An exposed strand edge poses a chemical problem: its backbone needs hydrogen-bond partners, the hydrophobic side chains around it need cover, and the charges at its rim must stay solvated or find counterparts. Such a site lies on a response regulatory domain-containing protein from Chloroflexota, approached here with a 63-residue minibinder. All structures and outcomes come from computation, and none has been measured.

Target: MTEKPIALIIEDDSDQAEIFTQALRQAGYETHTSYDGKDGLKCIRELRPHIVILDLHLPFLQGDEILKIVRQDPEIKDTKIILATANPQWAEPLREESDLVLIKPVAFGQLQILATRLLSDKSLR

Starting binder: RRYRLIAFSSNGKELLDKFLSYYGIDISDFEFDEETRIFTYEDDDIKIVYDKDDNWLWIYFRL

Predicted structure:
């Protein structure tokens, strides 16, 4: 059984979460989805995903708060985090804490290309 | 040709290394502008702009 790298999608909009899910699956990831920030943070700790797609605007615990918590926790501080936002100005103060900022809307084909070309982790094969 | 900015990163070297490895190319395949010190790669789908001095990467998709 070949182990796939894990991608966690933290996104409260189910249609958007499905788009991320399908693109990451086609890039070779095993995907998991959280629809709010508190569950998302729990999943980061429990699953130790290889990458996280983190929407900045989430119910209960916002994406910027999650990012801060992750970077301050020595067990998970190196988690690869991709921020997603419709307003890139909200991501600007966080840019050095994240690995990539995606500007929504991102079409499925564009996200698939990004995931395949730039986000695959050959060291996990 | 027209492009739209889709993504950016301040950790540009890490992303660039993954891109180069995926395609089996190196930075010499990029166009380099000596005045700005910016490397540019483009193909039919994607344009990548890399600023080595500040470690910024911008990703554009062709319209």
């Amino acid at each position: 059984m070949t182990e796939k790298p894990i991608a966690l999608i933290i996104e409260d909009d189910s249609d958007q979460a499905e788009i991320f899910t399908q693109a990451l699956r086609q890039a070779g990831y095993e995907t998991h989805t959280s629809y709010d920030g508190k569950d998302g943070l729990k999943c980061i700790r429990e699953l130790r995903p290889h990458i996280v797609i983190l929407d900045l605007h989430l119910p209960f615990l916002q994406g910027d708060e999650i990012l801060k918590i992750v970077r301050q926790d020595p067990e998970i501080k190196d988690t690869k985090i991709i921020l997603a936002t419709a307003n890139p100005q909200w991501a600007e103060p966080l840019r050095e804490e994240s690995d990539l900022v995606l500007i929504k809307p991102v079409a499925f084909g564009q996200l698939q290309i990004l995931a395949t070309r730039l986000l695959s982790d050959k060291s996990l094969r | 040709r027209r492009y739209r900015l889709i993504a950016f990163s301040s950790n540009g070297k890490e992303l660039l290394d993954k891109f180069l490895s995926y395609y089996g190319i190196d930075i010499s395949d990029f166009e380099f502008d000596e005045e700005t010190r910016i490397f540019t790669y483009e193909d039919d789908d994607i344009k990548i702009v890399y600023d080595k001095d500040d470690n910024w990467l911008w990703i554009y998709f062709r319209l």

Residues numbered up to 63 below are the binder's, and higher numbers are the target's. The binder's first strand pairs with the target strand at V101 and I103, through the backbones of F8 and I6. Its first helix and later strands face the target helix bearing Q110, I113, L114, R117 and L118, while W56 meets R95 on another helix. Each step makes several replacements in the current lead, the best design so far.

Do I6Q, L15N and I46N weaken or strengthen predicted binding? I6 pairs with the target strand and contacts L114, L15 grazes the area around L100 and L118, and I46 grazes R117. They weaken it, and the starting design stays. The variant has no reliable placement, perhaps because polar amides are costly to bury where hydrocarbon sat.

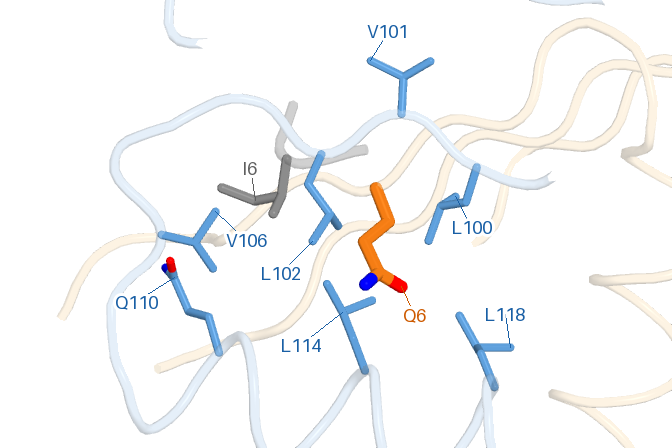
I6Q laid onto the earlier pose near target V101, L102 and L114, with the old side chain gray, the new one orange and target residues blue. The close-ups each come from a single predicted structure, whose polar contacts are dashed; the discussion ignores those that don't recur across predictions.

What is the call on F19L, S21E and W56F: keep, cut or indifferent? In the first helix, F19 contacts target L118 and S21 has no steady partner; W56, on the fifth strand, lies against R95. Keep; predicted binding improves, making this the current lead. L19 and F56 preserve those contacts with less bulk, and E21 finds no partner. An unfavorable approach of E14 to target D99 disappears, but so do Y23's hydrogen bond to R117 and I59's contact with L114, leaving the gain hard to assign.

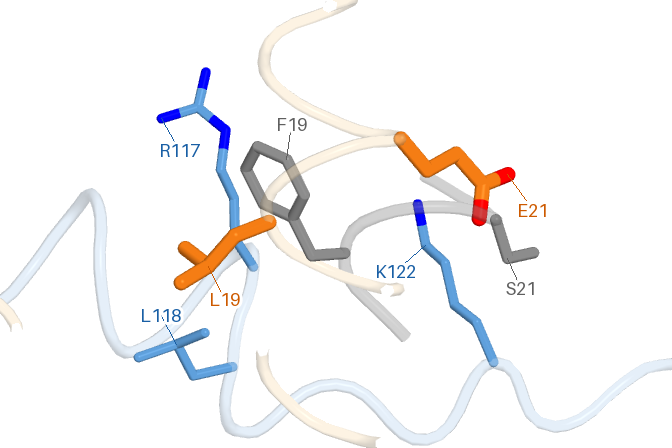
F19L and S21E with target R117, L118 and K122.

True or false: L5F with F61I would favor predicted binding. L5, on the pairing strand, rests on target I103, and F61, on the fifth strand, covers Q110 and I113. False; the pair strongly disfavors it and is dropped. No dependable pose emerges. A ring may crowd position 5, or branching near the backbone may suit position 61 poorly.

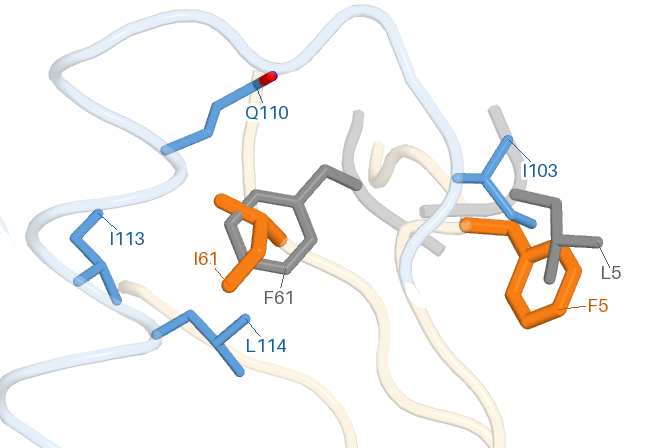
L5F and F61I with target I103, Q110, I113 and L114.

Does the Y22S, Y23N, I59L variant retain less predicted affinity than the current lead? Y22 lies against target R117, Y23 brushes I113 and R117, and I59 brushes L114 and L118. Yes, it retains less and is set aside. S22 and N23 both hydrogen-bond to the R117 backbone, while L59 remains marginal and S10 loses contact with E96. The contacts do not explain the decline, but new hydrogen bonds evidently guarantee nothing.

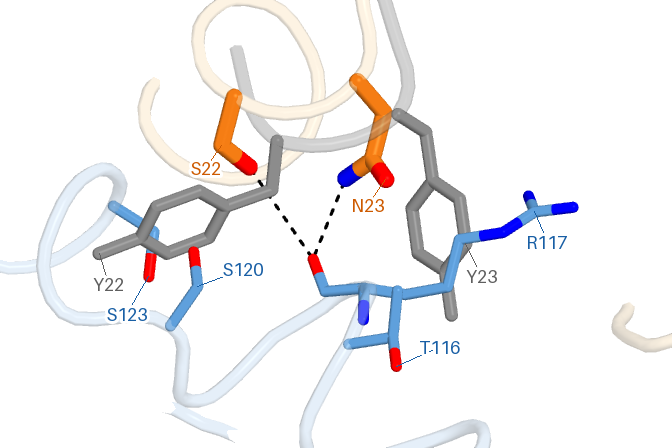
Y22S and Y23N near target T116, R117 and S120, with the old binder laid onto the new pose.

Would R4A, L5W and F8Q give a better predicted binder? Along the first strand, R4 hydrogen-bonds to the target's P105 backbone, L5 contacts I103, and F8 covers V101 and I103. No, a far worse one, with no trustworthy pose, so the current lead stands. Glutamine could still pair through its backbone, but it probably covers that hydrophobic patch poorly, and tryptophan may be too bulky.

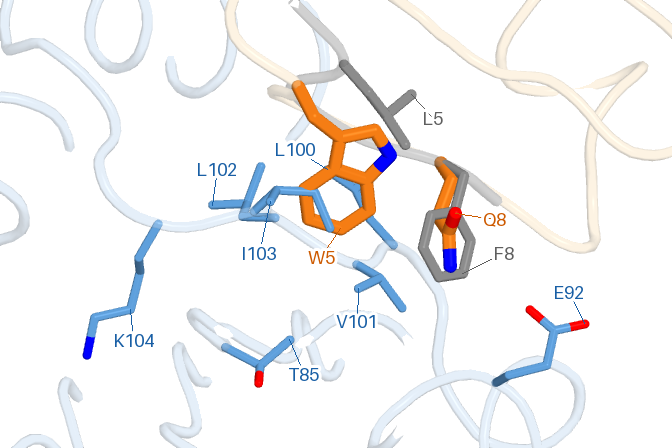
F8Q and L5W laid onto the earlier pose near target V101, L102 and I103.

In the next step, do N11K and F61M strengthen or weaken modelled binding? N11, in the loop after the first strand, has no steady partner, and F61 contacts target Q110 and I113. They strengthen it, and both enter the current lead. K11 forms a salt bridge with D99, and M61 stays against Q110, though A7 loses contact with L100. The charge pair is a plausible cause, but neither replacement is tested alone.

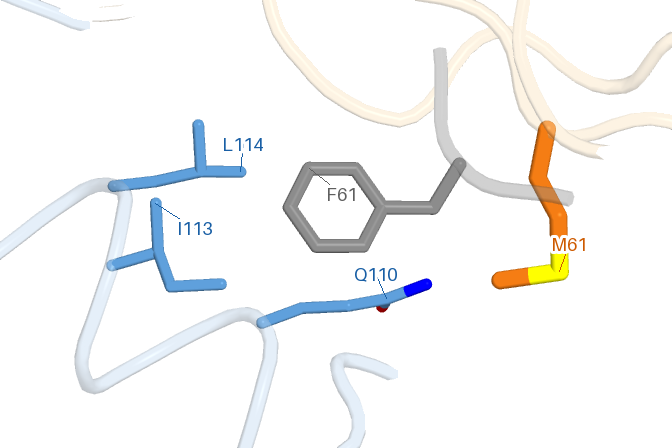
F61M with target Q110, I113 and L114.

Should L5I with K11H be kept, cut or met with indifference? L5 touches target I103, and K11 pairs with D99. Cut; predicted binding worsens. I5 only skims I103, while H11 hydrogen-bonds to D99 and rests against it. Histidine is mostly neutral at physiological pH, so it probably offers the carboxylate less than lysine does.

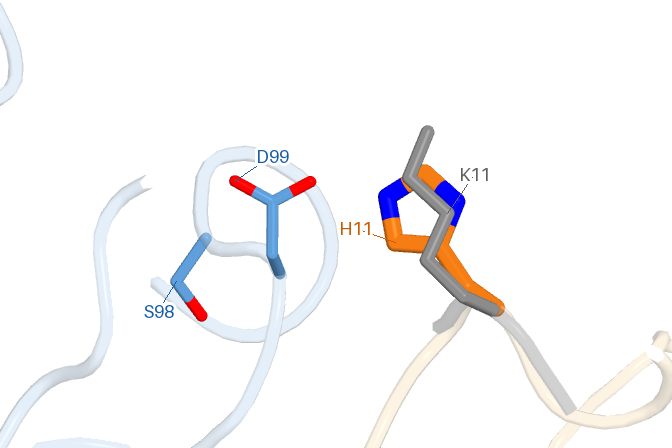
K11H with target S98 and D99.

True or false: S9D, S10T and E14M would favor modelled binding. S9 ends the first strand, hydrogen-bonding to the target's D99 backbone and touching L100; S10 bonds to the R95 backbone and touches E96; E14 grazes L124. False; they disfavor it sharply and are discarded. The pose becomes uncertain, plausibly because D9 brings negative charge toward D99 and T10 adds a branch in close quarters.

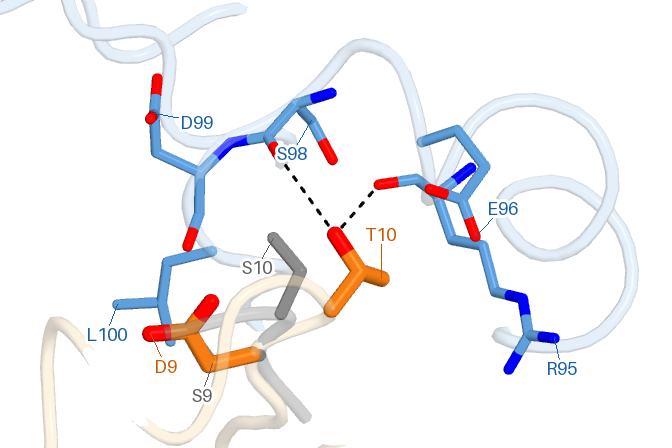
S9D and S10T with target R95, E96, D99 and L100.

Is less affinity predicted for R4L, K11D and Y22F than for the current lead? R4 bonds to the target's P105 backbone, K11 pairs with D99, and Y22 now contacts I113. Yes, far less, and none is retained. The variant cannot be placed reliably. D11 would turn attraction to D99 into repulsion, and leucine's side chain cannot donate a hydrogen bond.

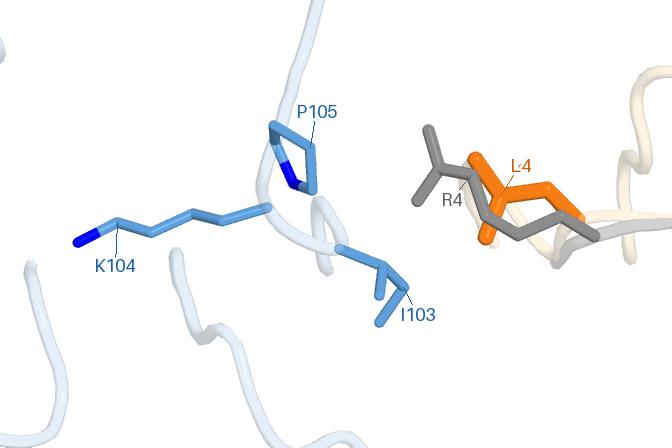
R4L laid onto the earlier pose near target I103, K104 and P105.

Would choosing I6A, K18R and I59L yield a better modelled binder? I6 pairs with target I103 and touches Q110, helical K18 contacts D121 and L124, and I59 grazes L114. No, a worse one, which is left behind. R18 bonds to the L118 backbone and L59 meets L114, but S9 loses L100. A6 keeps the backbone pairing without the Q110 contact, suggesting that side-chain bulk matters here too.

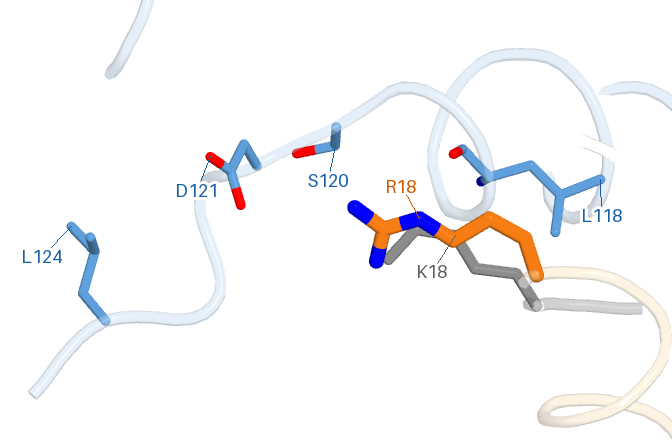
K18R with target L118, S120, D121 and L124.

Which way do I6D and F56I move predicted binding? I6 sits in the paired strand beside target Q110, and F56 lies against R95. They weaken it greatly, so the current lead holds. No convincing pose remains. Aspartate is probably expensive to desolvate near L114, and the shorter isoleucine may struggle to reach R95.

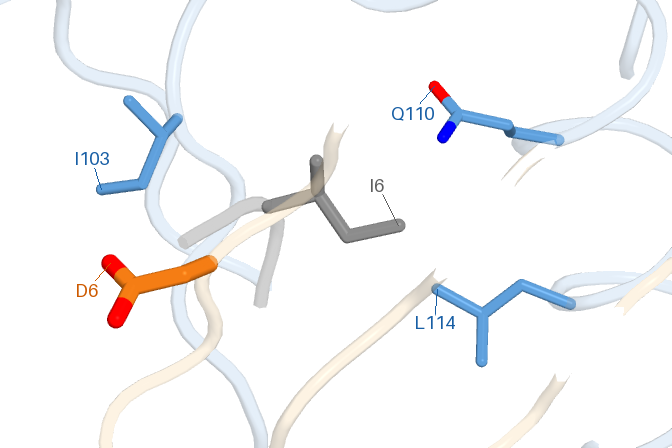
I6D with target I103, Q110 and L114.

Keep, cut or indifferent for L5I with F56Y? The existing residues contact target I103 and R95, respectively. Cut; computed binding worsens. Both contacts survive, Y56 adds a hydrogen bond to E96, and R4 bonds to the I103 backbone. These contacts offer no explanation, although L5I has now featured in two losing steps.

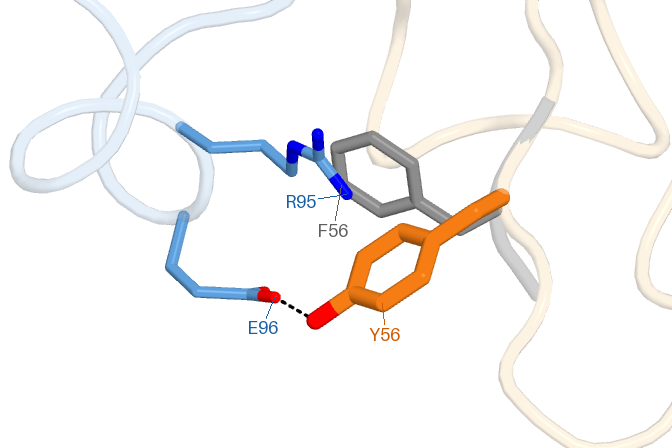
F56Y with target R95 and E96.

True or false: F8W with F56W would favor predicted binding. F8 covers target V101 and I103, and F56 meets R95. False; binding is expected to suffer badly, and the pair is rejected. The binder finds no credible position. Tryptophan occupied position 56 in the starting design, so the trouble may be two large rings competing for space near R95.

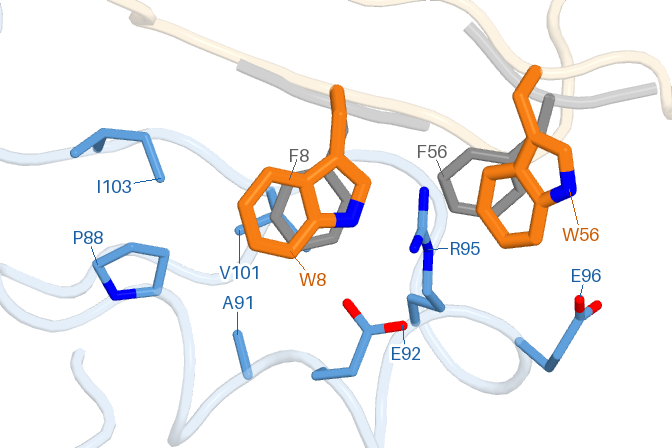
F8W and F56W with target P88, R95, V101 and I103.

Does the S10N, L19K variant hold less computed affinity than the current lead? S10 bonds to the target's R95 backbone and touches E96, while L19 currently has no steady target contact. Yes, much less, and it goes no further. Its placement is unresolved. Asparagine may not fit where serine does, and lysine could disturb the binder's own packing or repel target R117.

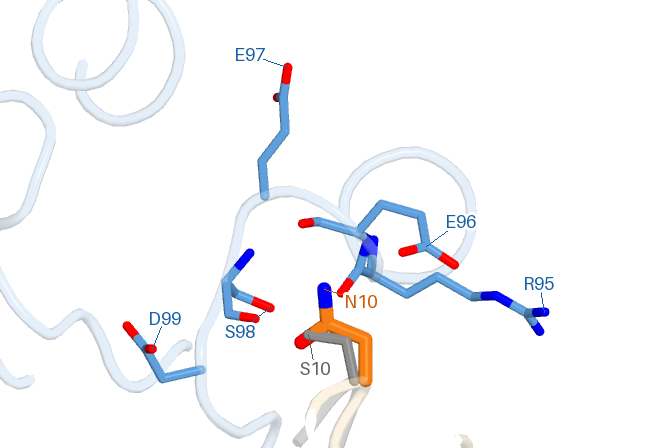
S10N laid onto the earlier pose near target R95, E96 and D99.

Would L5Y with K11A make a better predicted binder? L5 rests on target I103, and K11 supplies the salt bridge to D99. No, a much worse one, without a dependable pose, and the current lead stays. Alanine cannot form that bridge. Every aromatic tried at position 5 has also accompanied a large loss, hinting at limited room.

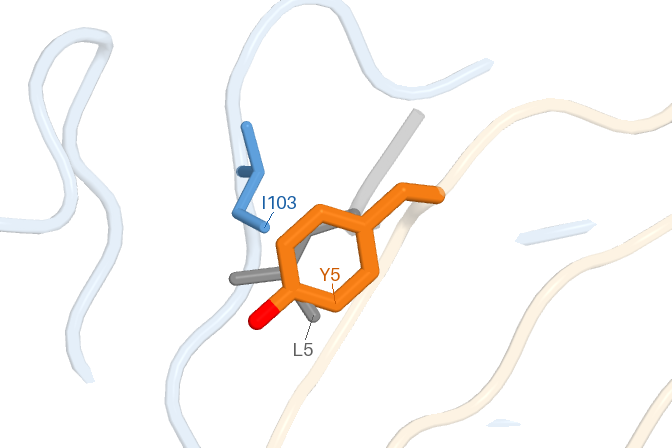
L5Y with target I103.

Do F8W and Y22T weaken or strengthen predicted binding? F8 lies over target V101 and I103, and Y22 touches I113. Neither; it is about steady, so the current lead remains. W8 keeps its backbone pairing and contacts A91, R95 and V101, while T22 hydrogen-bonds to R117. Tryptophan can therefore be accommodated at position 8 in this setting, which supports the idea that it conflicted with W56 earlier.

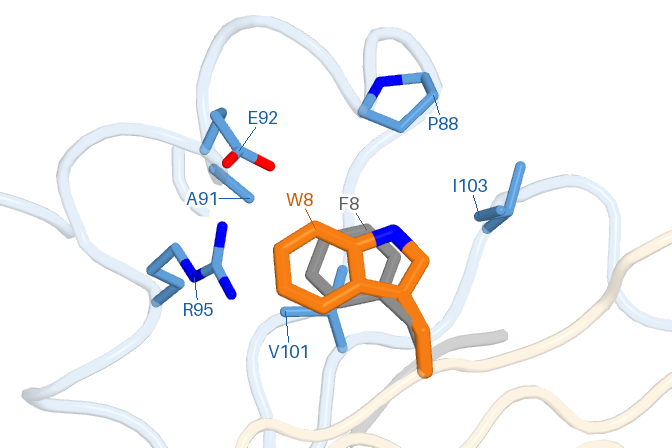
F8W with target A91, R95, V101 and I103.

What is the verdict on Y22N with Y23A: keep, cut or indifferent? On the binder's helix, Y22 contacts target I113 and Y23 just brushes it. Keep; predicted binding improves, and the current lead takes both. N22 hydrogen-bonds to the backbones of R117 and S120 and also engages K122, while A23 nestles against R117. A7 gains contact with L100 and L102, though K11 approaches the like-charged R71. Asparagine seems to cap the target helix's end, an interaction that may depend on this particular combination, since the earlier S22/N23 variant lost ground.

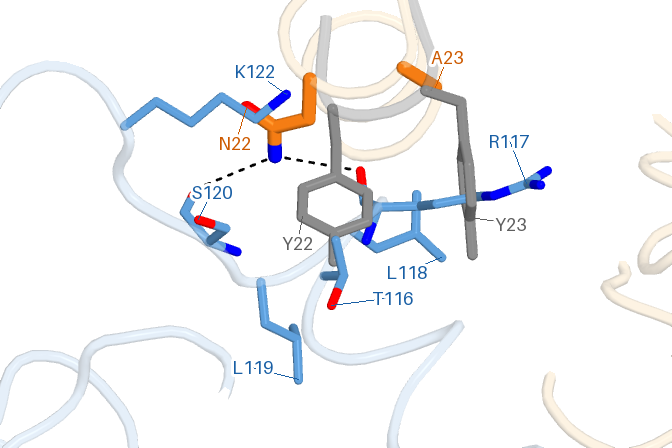
Y22N and Y23A near target R117, S120 and K122, with the old binder laid onto the new pose.

True or false: I46M with F56M would favor computed binding. I46, on the fourth strand, skims target L114 and R117, and F56 contacts R95. True, and the variant becomes the current lead. M46 now lies firmly against R117, and M56 maintains contact with R95. Flexible, unbranched methionine probably adapts well to the hydrocarbon stems of these arginines.

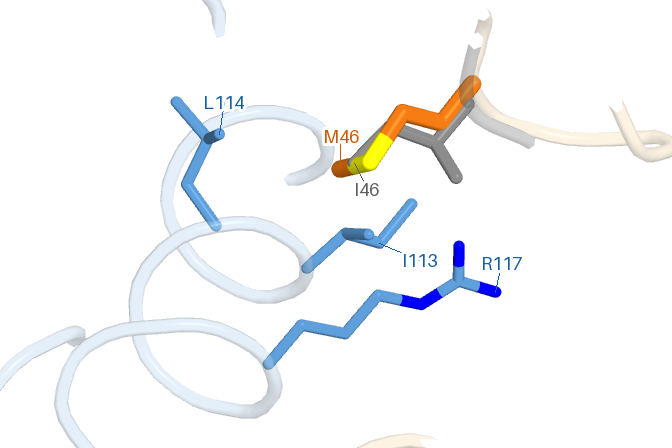
I46M with target I113, L114 and R117.

Does the S9N, M61L variant retain less predicted affinity than the current lead? S9 bonds to the target's D99 backbone and touches L100, and M61 now spans Q110, I113 and L114. Yes, far less, and it is dropped. N9 keeps the hydrogen bond but loses L100, and L61 reaches only Q110. Reduced hydrophobic contact is the likely cost, from either replacement or both.

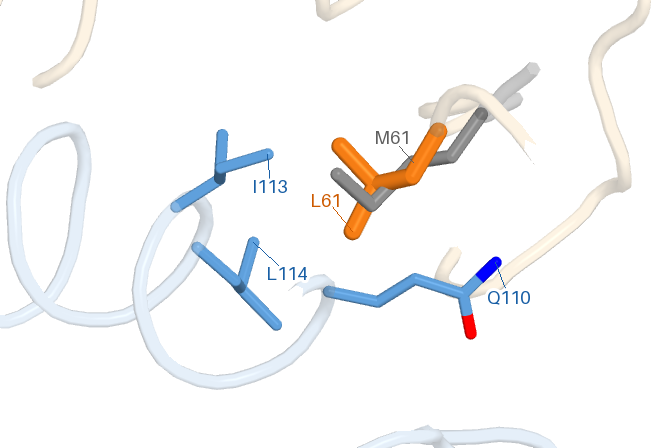
M61L with target Q110, I113 and L114.

The best design overall carries F19L, S21E, N11K, F61M, Y22N, Y23A, I46M and W56M, the last reached by way of phenylalanine. Its interface is modelled with confidence, and it is predicted to bind far better than the start.

Final binder: RRYRLIAFSSKGKELLDKLLENAGIDISDFEFDEETRIFTYEDDDMKIVYDKDDNMLWIYMRL

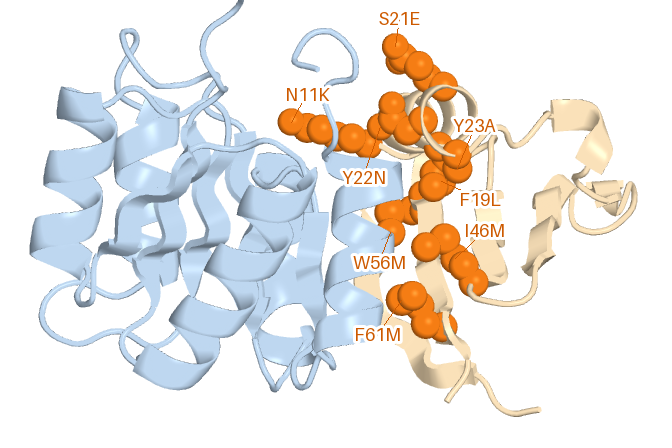
The whole final complex, with the target pale blue, the binder pale orange and side chains that differ from the start as orange spheres.

Because replacements came in groups, preferences at single positions are inferences. The predictions favor a binder strand paired with target V101 and I103, carrying leucine at 5, isoleucine at 6, alanine at 7 and an aromatic at 8. Small serines at 9 and 10 suit the backbones of target D99 and R95, followed by lysine at 11 for the D99 carboxylate.

Along the target helix, they favor hydrophobic cover from binder L15, L19, I59 and M61 over I113, L114 and L118. Target R117 takes salt bridges from D43 and D45 and nonpolar contact from A23 and M46. N22 supplies hydrogen bonds at the helix end, and M56 suits target R95 across the site.

They disfavor aromatics at binder position 5, polar or very small side chains at 6, tryptophans at both 8 and 56, larger residues at 9 and 10, acids near target D99, lysine at 19, and isoleucine or leucine at 61.